Scientist: The target is the DUF3572 domain-containing protein from Rhodospirillales: MKAEQAETIGLMALAYLAGREDLLQRFLGETGMSAGDLRAAAGDPAALGGILDFLLGDDSRVLDFAAGAGLRPEDPLRARHSLPGHHPGDRGAL

The starting binder is a nanobody, numbered sequentially along its chain: DVQLQASGGGSVQAGGSLRLSCVASQNIFSNYALGWYRQVPGSQRERVALIVEEFTVYAGSVEGRFTISRDNAKNSIYLQMNNLKPEDSAVYYCRARRSDSYWGQGTQVTVSS

Co-folded model of the target and the binder:
Amino acid sequence: MKAEQAETIGLMALAYLAGREDLLQRFLGETGMSAGDLRAAAGDPAALGGILDFLLGDDSRVLDFAAGAGLRPEDPLRARHSLPGHHPGDRGAL
Amino acid sequence: DVQLQASGGGSVQAGGSLRLSCVASQNIFSNYALGWYRQVPGSQRERVALIVEEFTVYAGSVEGRFTISRDNAKNSIYLQMNNLKPEDSAVYYCRARRSDSYWGQGTQVTVSS
Repeated sequence: MKAEQAETIGLMALAYLAGREDLLQRFLGETGMSAGDLRAAAGDPAALGGILDFLLGDDSRVLDFAAGAGLRPEDPLRARHSLPGHHPGDRGAL
Repeated sequence: DVQLQASGGGSVQAGGSLRLSCVASQNIFSNYALGWYRQVPGSQRERVALIVEEFTVYAGSVEGRFTISRDNAKNSIYLQMNNLKPEDSAVYYCRARRSDSYWGQGTQVTVSS
């Protein structure tokens, strides 16, 4: 997957997360991010990768994301692989 | 099938402003990433700005000068271009994408020094 497409999917994931208050609070709690940090994530491919990691951590969550965004089920994982910062978590979660 | 029509290009002096518009044939903006891209002959298209819901991202070369916005009631997105520079000269394209992707016809922007 091209980096530009992966960044686009990452931004869709950020929008999905921001629209789901329960998931958002869980993500912020797990990562220690502030609301300001979340807004800055839009311009940070590594942060977008982390948001995809959070969604990919639960099959029903990531499938709901893909369906709501009009993506194929495999697109979130493919986007994650094309974004920075995936190596440490990548080898265990695949 | 989504059809996109871009407009608002033209010629302007350096330091000037232009506003690009792109109208979609149907109301599907909530499901799509919406953006503006530009291309200079002999180069690849580059992303200029992207908007998904309330989140925006800009190419570093245009940040602080360009603003992407949308009007869902008019099925439209816009690119406000301020403090234009000769290097901003290009054909500008709008795009709506998810797993599928739709491009508008290009609109030429020419900035004279």

How does it sit?

Colleague: Mostly along a target helix. The binder's framework Arg47 forms salt bridges with the target's Glu4 and Glu7, while Tyr37 and CDR3's Arg95 and Arg97 also engage Glu4. CDR2 covers the largely nonpolar stretch from Thr8 to Ala18, and CDR3 reaches the target's Gly70 in a loop. These structures, and every change in binding, are computed rather than measured.

Scientist: The binder's Glu53, in CDR2, rests against the target's Ala15. Pick the word for E53N's predicted binding: stronger or weaker?

Colleague: Stronger, so it becomes the template, the design that further mutations build on. Asn53 still touches Ala15, and the binder's Glu54 gains a backbone hydrogen bond to the target's Arg39. A shorter, uncharged side chain may sit more comfortably on this nonpolar surface.

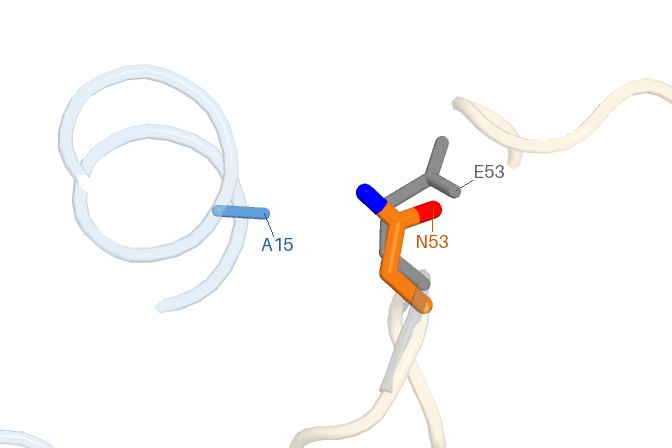
E53N beside the target's Ala15, with the old side chain gray, the new one orange and target residues blue. In every panel, a dashed line is a polar contact in that particular model; only those that persist from model to model count as bonds in the text.

Scientist: CDR2's Leu50 lies against the target's Thr8 and Leu11, while Arg97 pairs with Glu4 and touches Gln5. Is L50S+R97N predicted to bind less well than the template?

Colleague: Yes, weaker binding is predicted. Asn97 hydrogen-bonds to Thr8, but Ser50 only grazes Leu11, and Glu4 loses its salt bridges to both Arg97 and Arg47. Lost nonpolar contact may contribute, though the mutations' effects can't be separated.

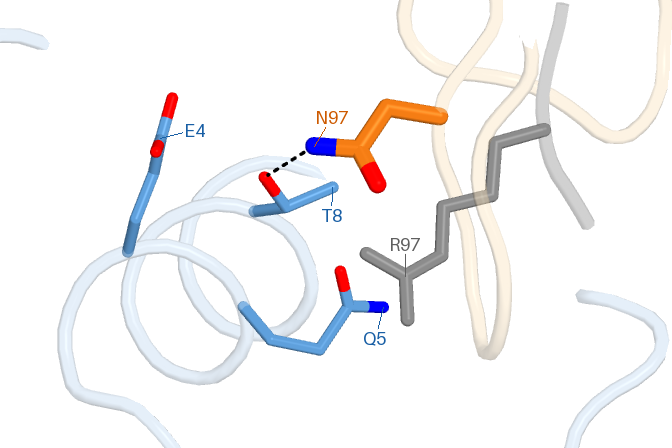
R97N with the target's Glu4, Gln5 and Thr8.

Scientist: Rate L50F, replacing that leucine over Thr8 and Leu11, as positive, negative or null for predicted affinity.

Colleague: Strongly negative, most likely. The prediction yields no reliable placement of the binder, so there are no contacts to interpret. A rigid ring may not fit where leucine does.

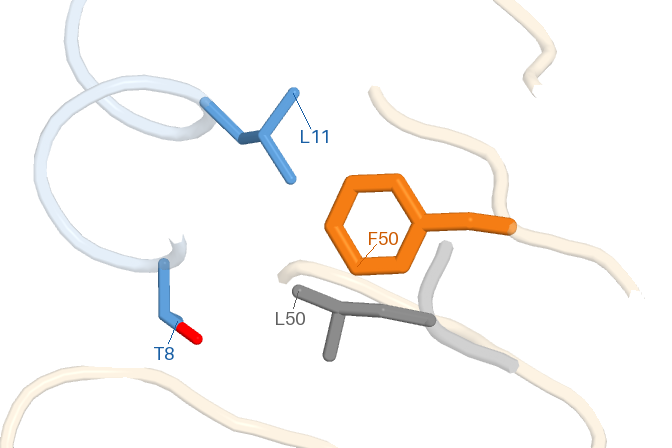
L50F with the target's Thr8 and Leu11.

Scientist: CDR2's Phe55 spans the target's Leu11, Leu14, Ala15, Ala18, Arg39 and Ala42. Could you tell me whether F55Y improves predicted affinity?

Colleague: No, predicted affinity drops. Tyrosine keeps the contacts from Leu11 to Ala18 but leaves Arg39 and Ala42, and the binder's Glu54 trades its backbone hydrogen bond to Arg39 for a salt bridge. The added hydroxyl probably suits this greasy patch poorly.

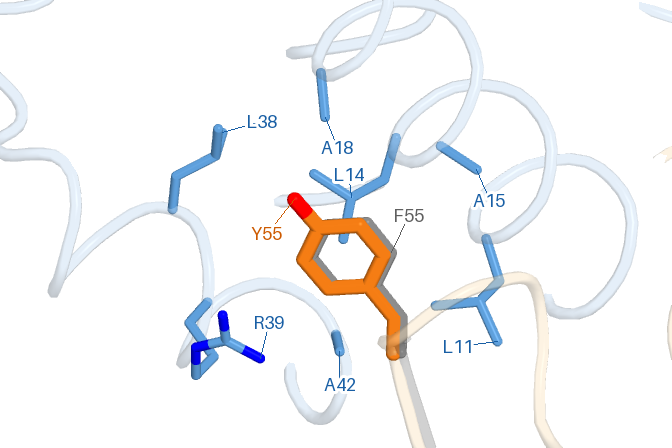
F55Y among the target's Leu11, Leu14, Ala15, Ala18, Arg39 and Ala42.

Scientist: The template still has Arg97, pairing with the target's Glu4 and touching Gln5. How would R97F change the interaction?

Colleague: It is predicted to strengthen it, and this becomes the template. Phe97 contacts Gln5, Thr8, Ile9, Met12 and Leu71. Burying that surface seems to outweigh losing the salt bridge and hydrogen bonds from the binder's Glu54 and Ser99, perhaps because Glu4 has other partners.

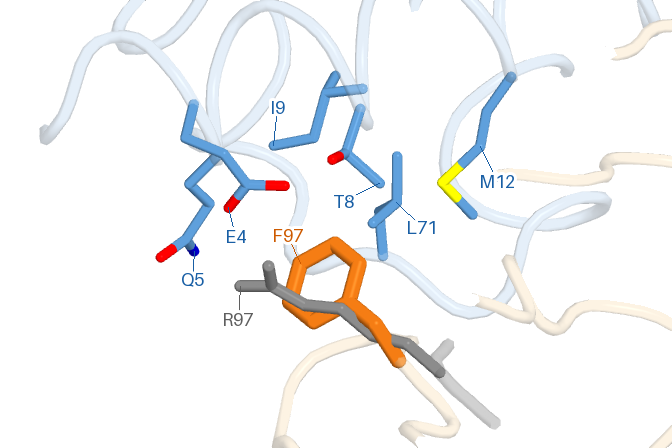
R97F with the target's Glu4, Gln5, Thr8, Ile9, Met12 and Leu71.

Scientist: F55R+F97L replaces that new ring along with the one covering the target's Leu11, Leu14, Ala15 and Ala18. Which better describes it as modelled, a stronger binder than the template or a weaker one?

Colleague: A much weaker one in the prediction, with no dependable bound arrangement. Putting a charge on the nonpolar patch is a plausible cause, but Leu97 could share the blame.

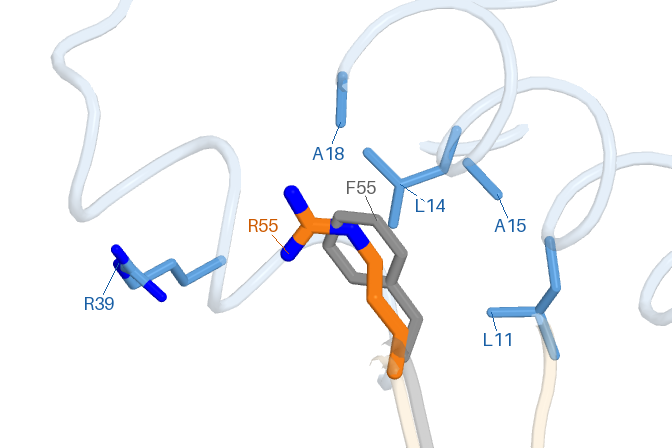
F55R with the target's Leu11, Leu14, Ala15, Ala18 and Arg39.

Scientist: The binder's Asn53 touches the target's Ala15. Is N53I predicted to bind more strongly or more weakly?

Colleague: Far more weakly. Isoleucine still touches Ala15, so the contacts don't explain it. Its branching near the backbone might strain a CDR2 shape that asparagine adopts easily.

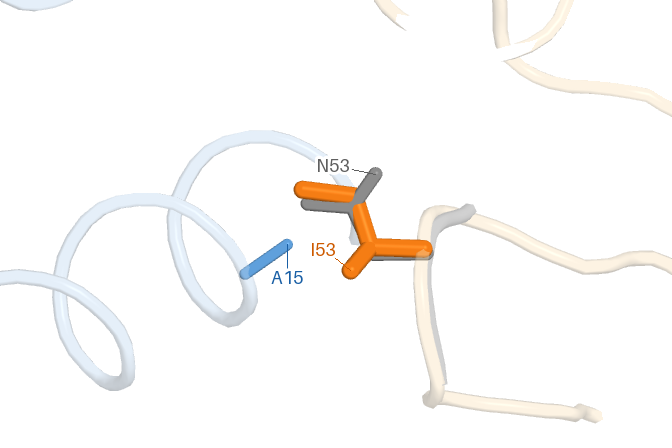
N53I beside the target's Ala15.

Scientist: In CDR2, Leu50 meets the target's Thr8 and Leu11, and Val52 meets Leu11, Met12 and Ala15. Is poorer binding expected from L50T+V52L?

Colleague: Yes, much poorer binding is expected. Leu52 keeps valine's partners, but Thr50 hardly reaches Leu11. The binder's Ala33 loses Met12, though Arg98 gains Ala69. Shrinking one side chain while enlarging its neighbor may spoil the fit against the helix.

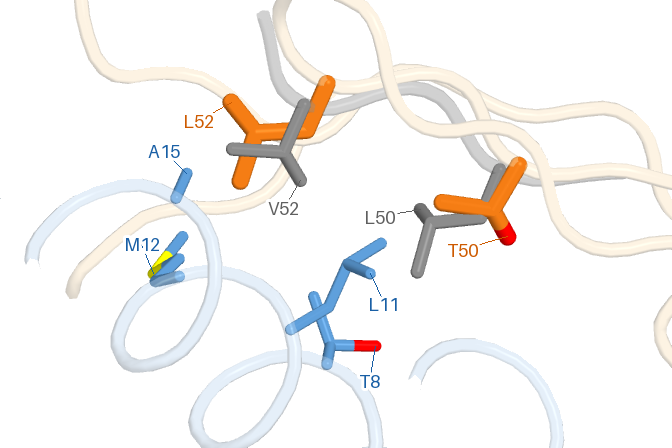
L50T+V52L with the target's Thr8, Leu11, Met12 and Ala15.

Scientist: Would you rate L50Y, at the same leucine on Thr8 and Leu11, positive, negative or null?

Colleague: Strongly negative for predicted affinity. Tyr50 keeps both partners and the binder's Val57 gains Leu11, while Arg98 loses Gly70. Those small shifts hardly explain the drop, but together with L50F it suggests an aromatic ring is too bulky here.

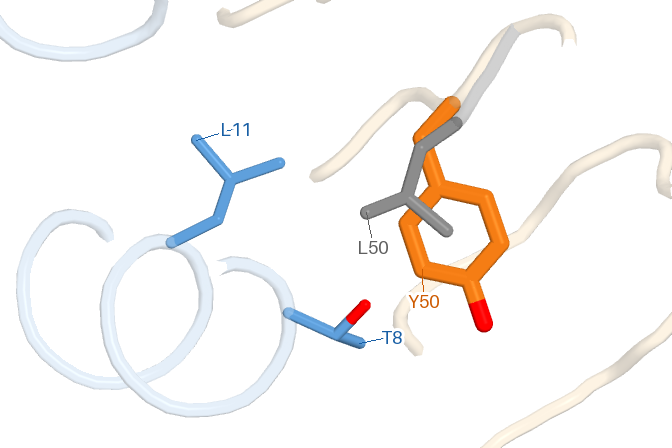
L50Y with the target's Thr8 and Leu11.

Scientist: In CDR3, Phe97 covers the target's Gln5, Thr8, Ile9, Met12 and Leu71, while Ser99 just brushes Gly70. Does F97N+S99G improve computed affinity?

Colleague: Yes, predicted affinity improves, and both mutations enter the template. Asn97 only skims Thr8 and Met12, but Gly99 makes a backbone-to-backbone hydrogen bond with Ala69. The binder's Arg98 now touches Ala69 and hydrogen-bonds to the backbone of Ala67 and Gly68. Glycine's flexibility may let the loop settle there, though neither mutation is tested alone on this template.

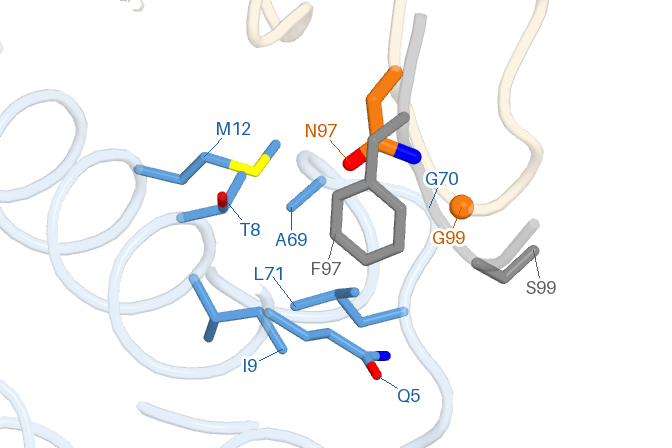
F97N+S99G with the target's Thr8, Met12, Ala69, Gly70 and Leu71.

Scientist: CDR2's Val57 lightly touches the target's Leu11, Ala42 and Gly43. What would V57Q do to the interaction?

Colleague: Likely little; predicted binding is about equal, so the template keeps valine. Gln57 hydrogen-bonds to Ala42's backbone, and the binder's Arg47 and Phe55 gain contacts with Glu4's backbone and Leu38, respectively. A hydrogen bond at the rim may merely replace one with water.

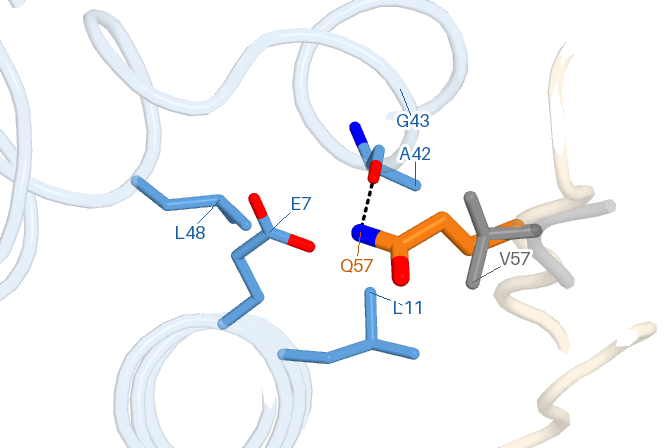
V57Q with the target's Leu11, Ala42 and Gly43.

Scientist: CDR3's Arg98 bonds to the target's backbone at Ala67 and Gly68 and lies against Ala69 and Gly70. Is R98S modelled as a stronger binder or a weaker one?

Colleague: A weaker one, by prediction. Serine makes only glancing contacts, and the binder's Gly99 loses its bond to Ala69, although Asn97 gains one to Gln5. Arginine probably suits this helix end, where exposed carbonyls welcome a positively charged hydrogen-bond donor.

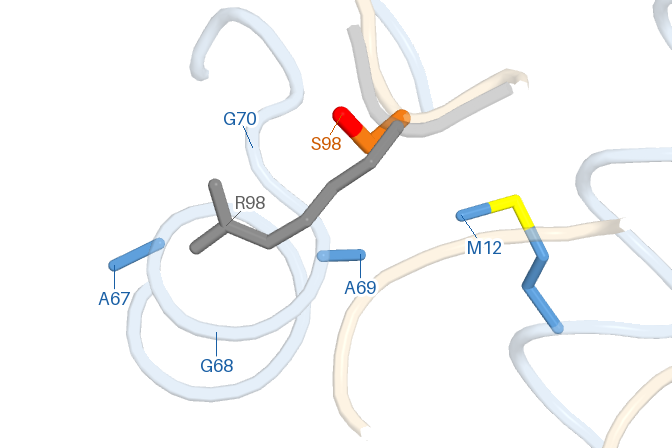
R98S with the target's Met12 and Ala67 through Gly70.

Scientist: The binder's Phe55 now contacts the target's Leu11, Leu14, Ala15, Ala18 and Arg39. Which word fits F55L, stronger or weaker?

Colleague: Weaker, and the predicted loss is large. Leucine reaches only Leu14 and Ala15. The binder's Asn53 also leaves Ala15, and Arg98 loses its bond to Ala67. Being hydrophobic is apparently insufficient without the ring's breadth.

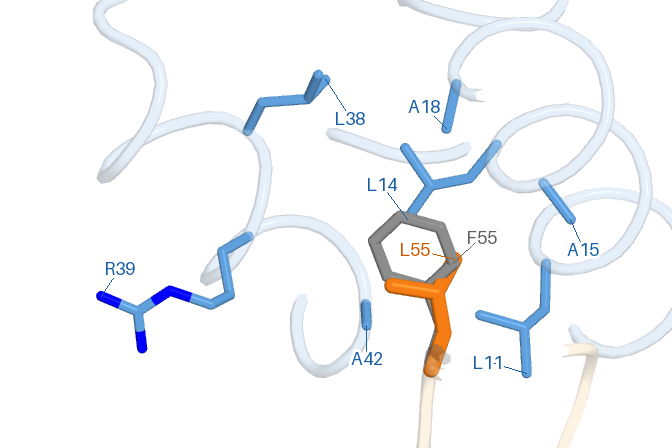
F55L among the target's Leu11, Leu14, Ala15, Ala18 and Arg39.

Scientist: R98G removes the side chain that engages the target's Ala67 through Gly70. Would it be expected to bind less well than the template?

Colleague: Yes, weaker binding is expected. Gly98 makes only faint contacts. Again Asn97 gains a bond to Gln5 while Gly99 loses Ala69, suggesting that arginine helps hold the neighboring backbone in place.

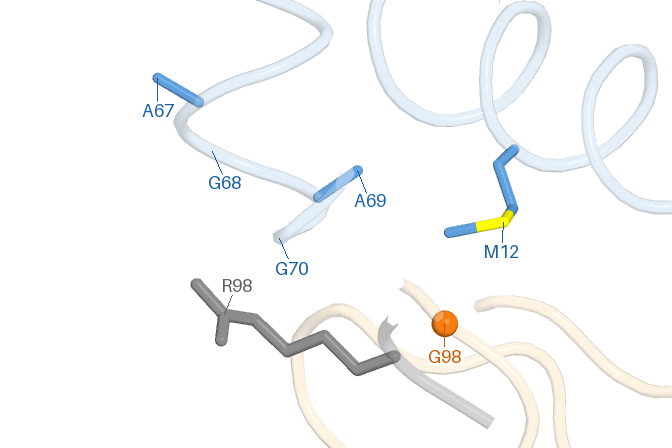
R98G with the target's Met12 and Ala67 through Gly70.

Scientist: And R98T, replacing the same arginine against Ala67 through Gly70: positive, negative or null?

Colleague: Strongly negative for affinity, the prediction says. Threonine scarcely meets Ala69, Gly70 and Leu71, and the same hydrogen-bond exchange occurs at Asn97 and Gly99. It presumably lacks arginine's reach, but the contacts don't show why it fares worse than serine or glycine.

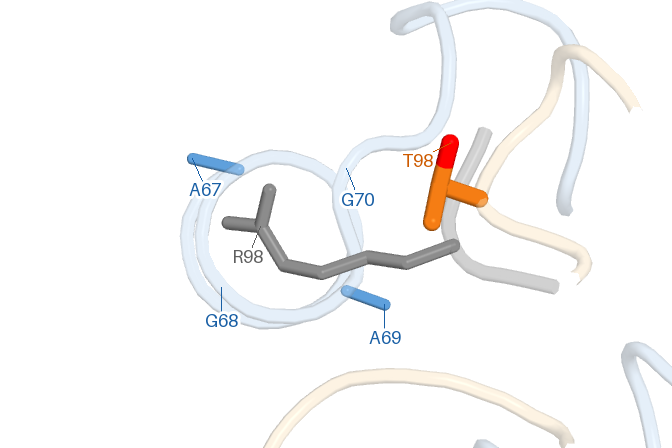
R98T with the target's Ala67 through Gly70.

Scientist: The binder's Val57 brushes the target's Leu11, Ala42 and Gly43, and Gly99 bonds to Ala69's backbone. Can you say whether V57N+G99S improves predicted affinity?

Colleague: No, affinity is predicted to drop. Asn57 bonds to Ala42's backbone and Ser99 to Gly70's, but Arg98 loses its bond to Ala67, Arg47 its salt bridge to Glu4, and Asn31 its contact with Gly68. Since a similar amide at 57 is neutral, losing glycine is the likelier cause, though that remains an inference.

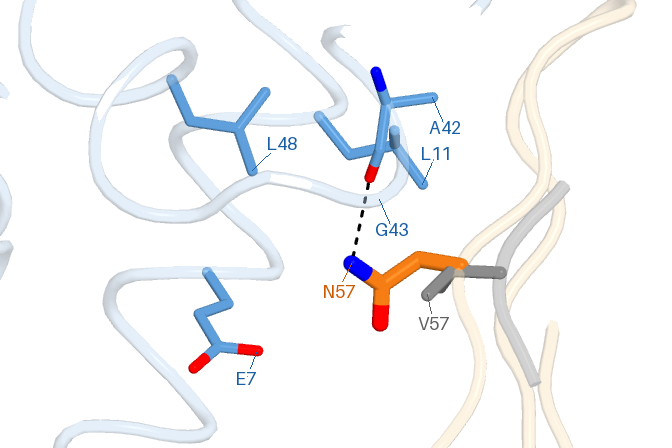
V57N with the target's Leu11, Ala42 and Gly43.

Scientist: CDR1's Ala33 touches the target's Met12, and Leu50 sits against Thr8 and Leu11. How would A33L+L50Q change the interaction?

Colleague: It is predicted to weaken it greatly. Leu33 spreads across Thr8, Leu11 and Met12, while Gln50 hydrogen-bonds to Thr8 but leaves Leu11. The binder's Val52 loses Met12, Asn53 loses Ala15, and Arg47's salt bridge to Glu4 goes. Added bulk at 33, polarity at 50, or both may push CDR2 off the helix.

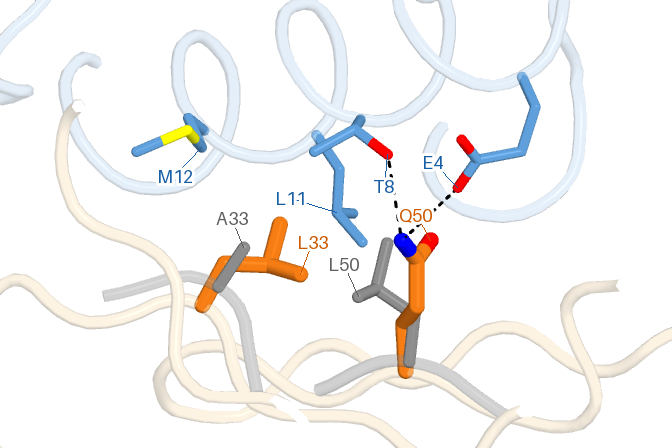
A33L+L50Q with the target's Glu4, Thr8, Leu11 and Met12.

Scientist: Which design comes out best overall?

Colleague: The template carrying E53N+R97N+S99G. It is predicted to bind far better than the starting design, with a confidently modelled interface. Its sequence is: DVQLQASGGGSVQAGGSLRLSCVASQNIFSNYALGWYRQVPGSQRERVALIVNEFTVYAGSVEGRFTISRDNAKNSIYLQMNNLKPEDSAVYYCRANRGDSYWGQGTQVTVSS

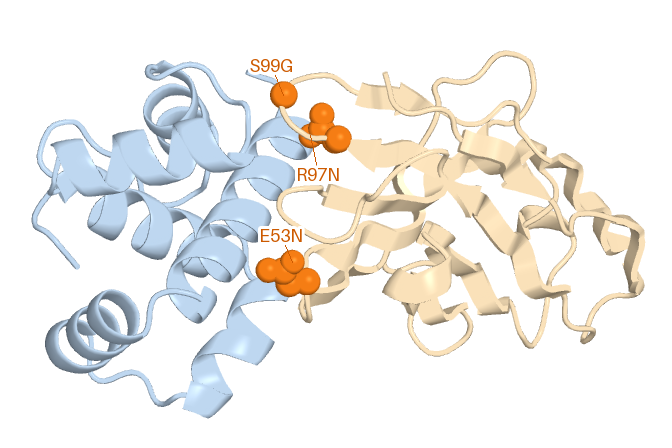
The final complex, with the target pale blue, the binder pale orange and side chains that differ from the start as orange spheres.

Scientist: So what does this target want from a binder?

Colleague: The predictions favor a closely fitted nonpolar center with polar anchors on either side. The binder's Leu50, Val52 and Phe55, with Ala33 nearby, cover the target's helix from Thr8 to Ala18. Leucine at 50 and phenylalanine at 55 outperform every variant that replaces them, and asparagine is preferred at 53.

On one side, Tyr37, Arg47 and Arg95 meet the target's acidic Glu4, with Arg47 also reaching Glu7, though these positions are never varied. On the other, the predictions favor arginine at 98 and probably glycine at 99, bonding to the target's backbone from Ala67 to Ala69. Position 97 need not keep its salt bridge: phenylalanine helps, and so does asparagine paired with Gly99. Position 57 accepts valine or glutamine.

The predictions disfavor aromatic rings at 50, tyrosine or leucine at 55, isoleucine at 53 and short side chains at 98. Polar residues at 50 and arginine at 55 also look risky, although they appear only alongside other mutations.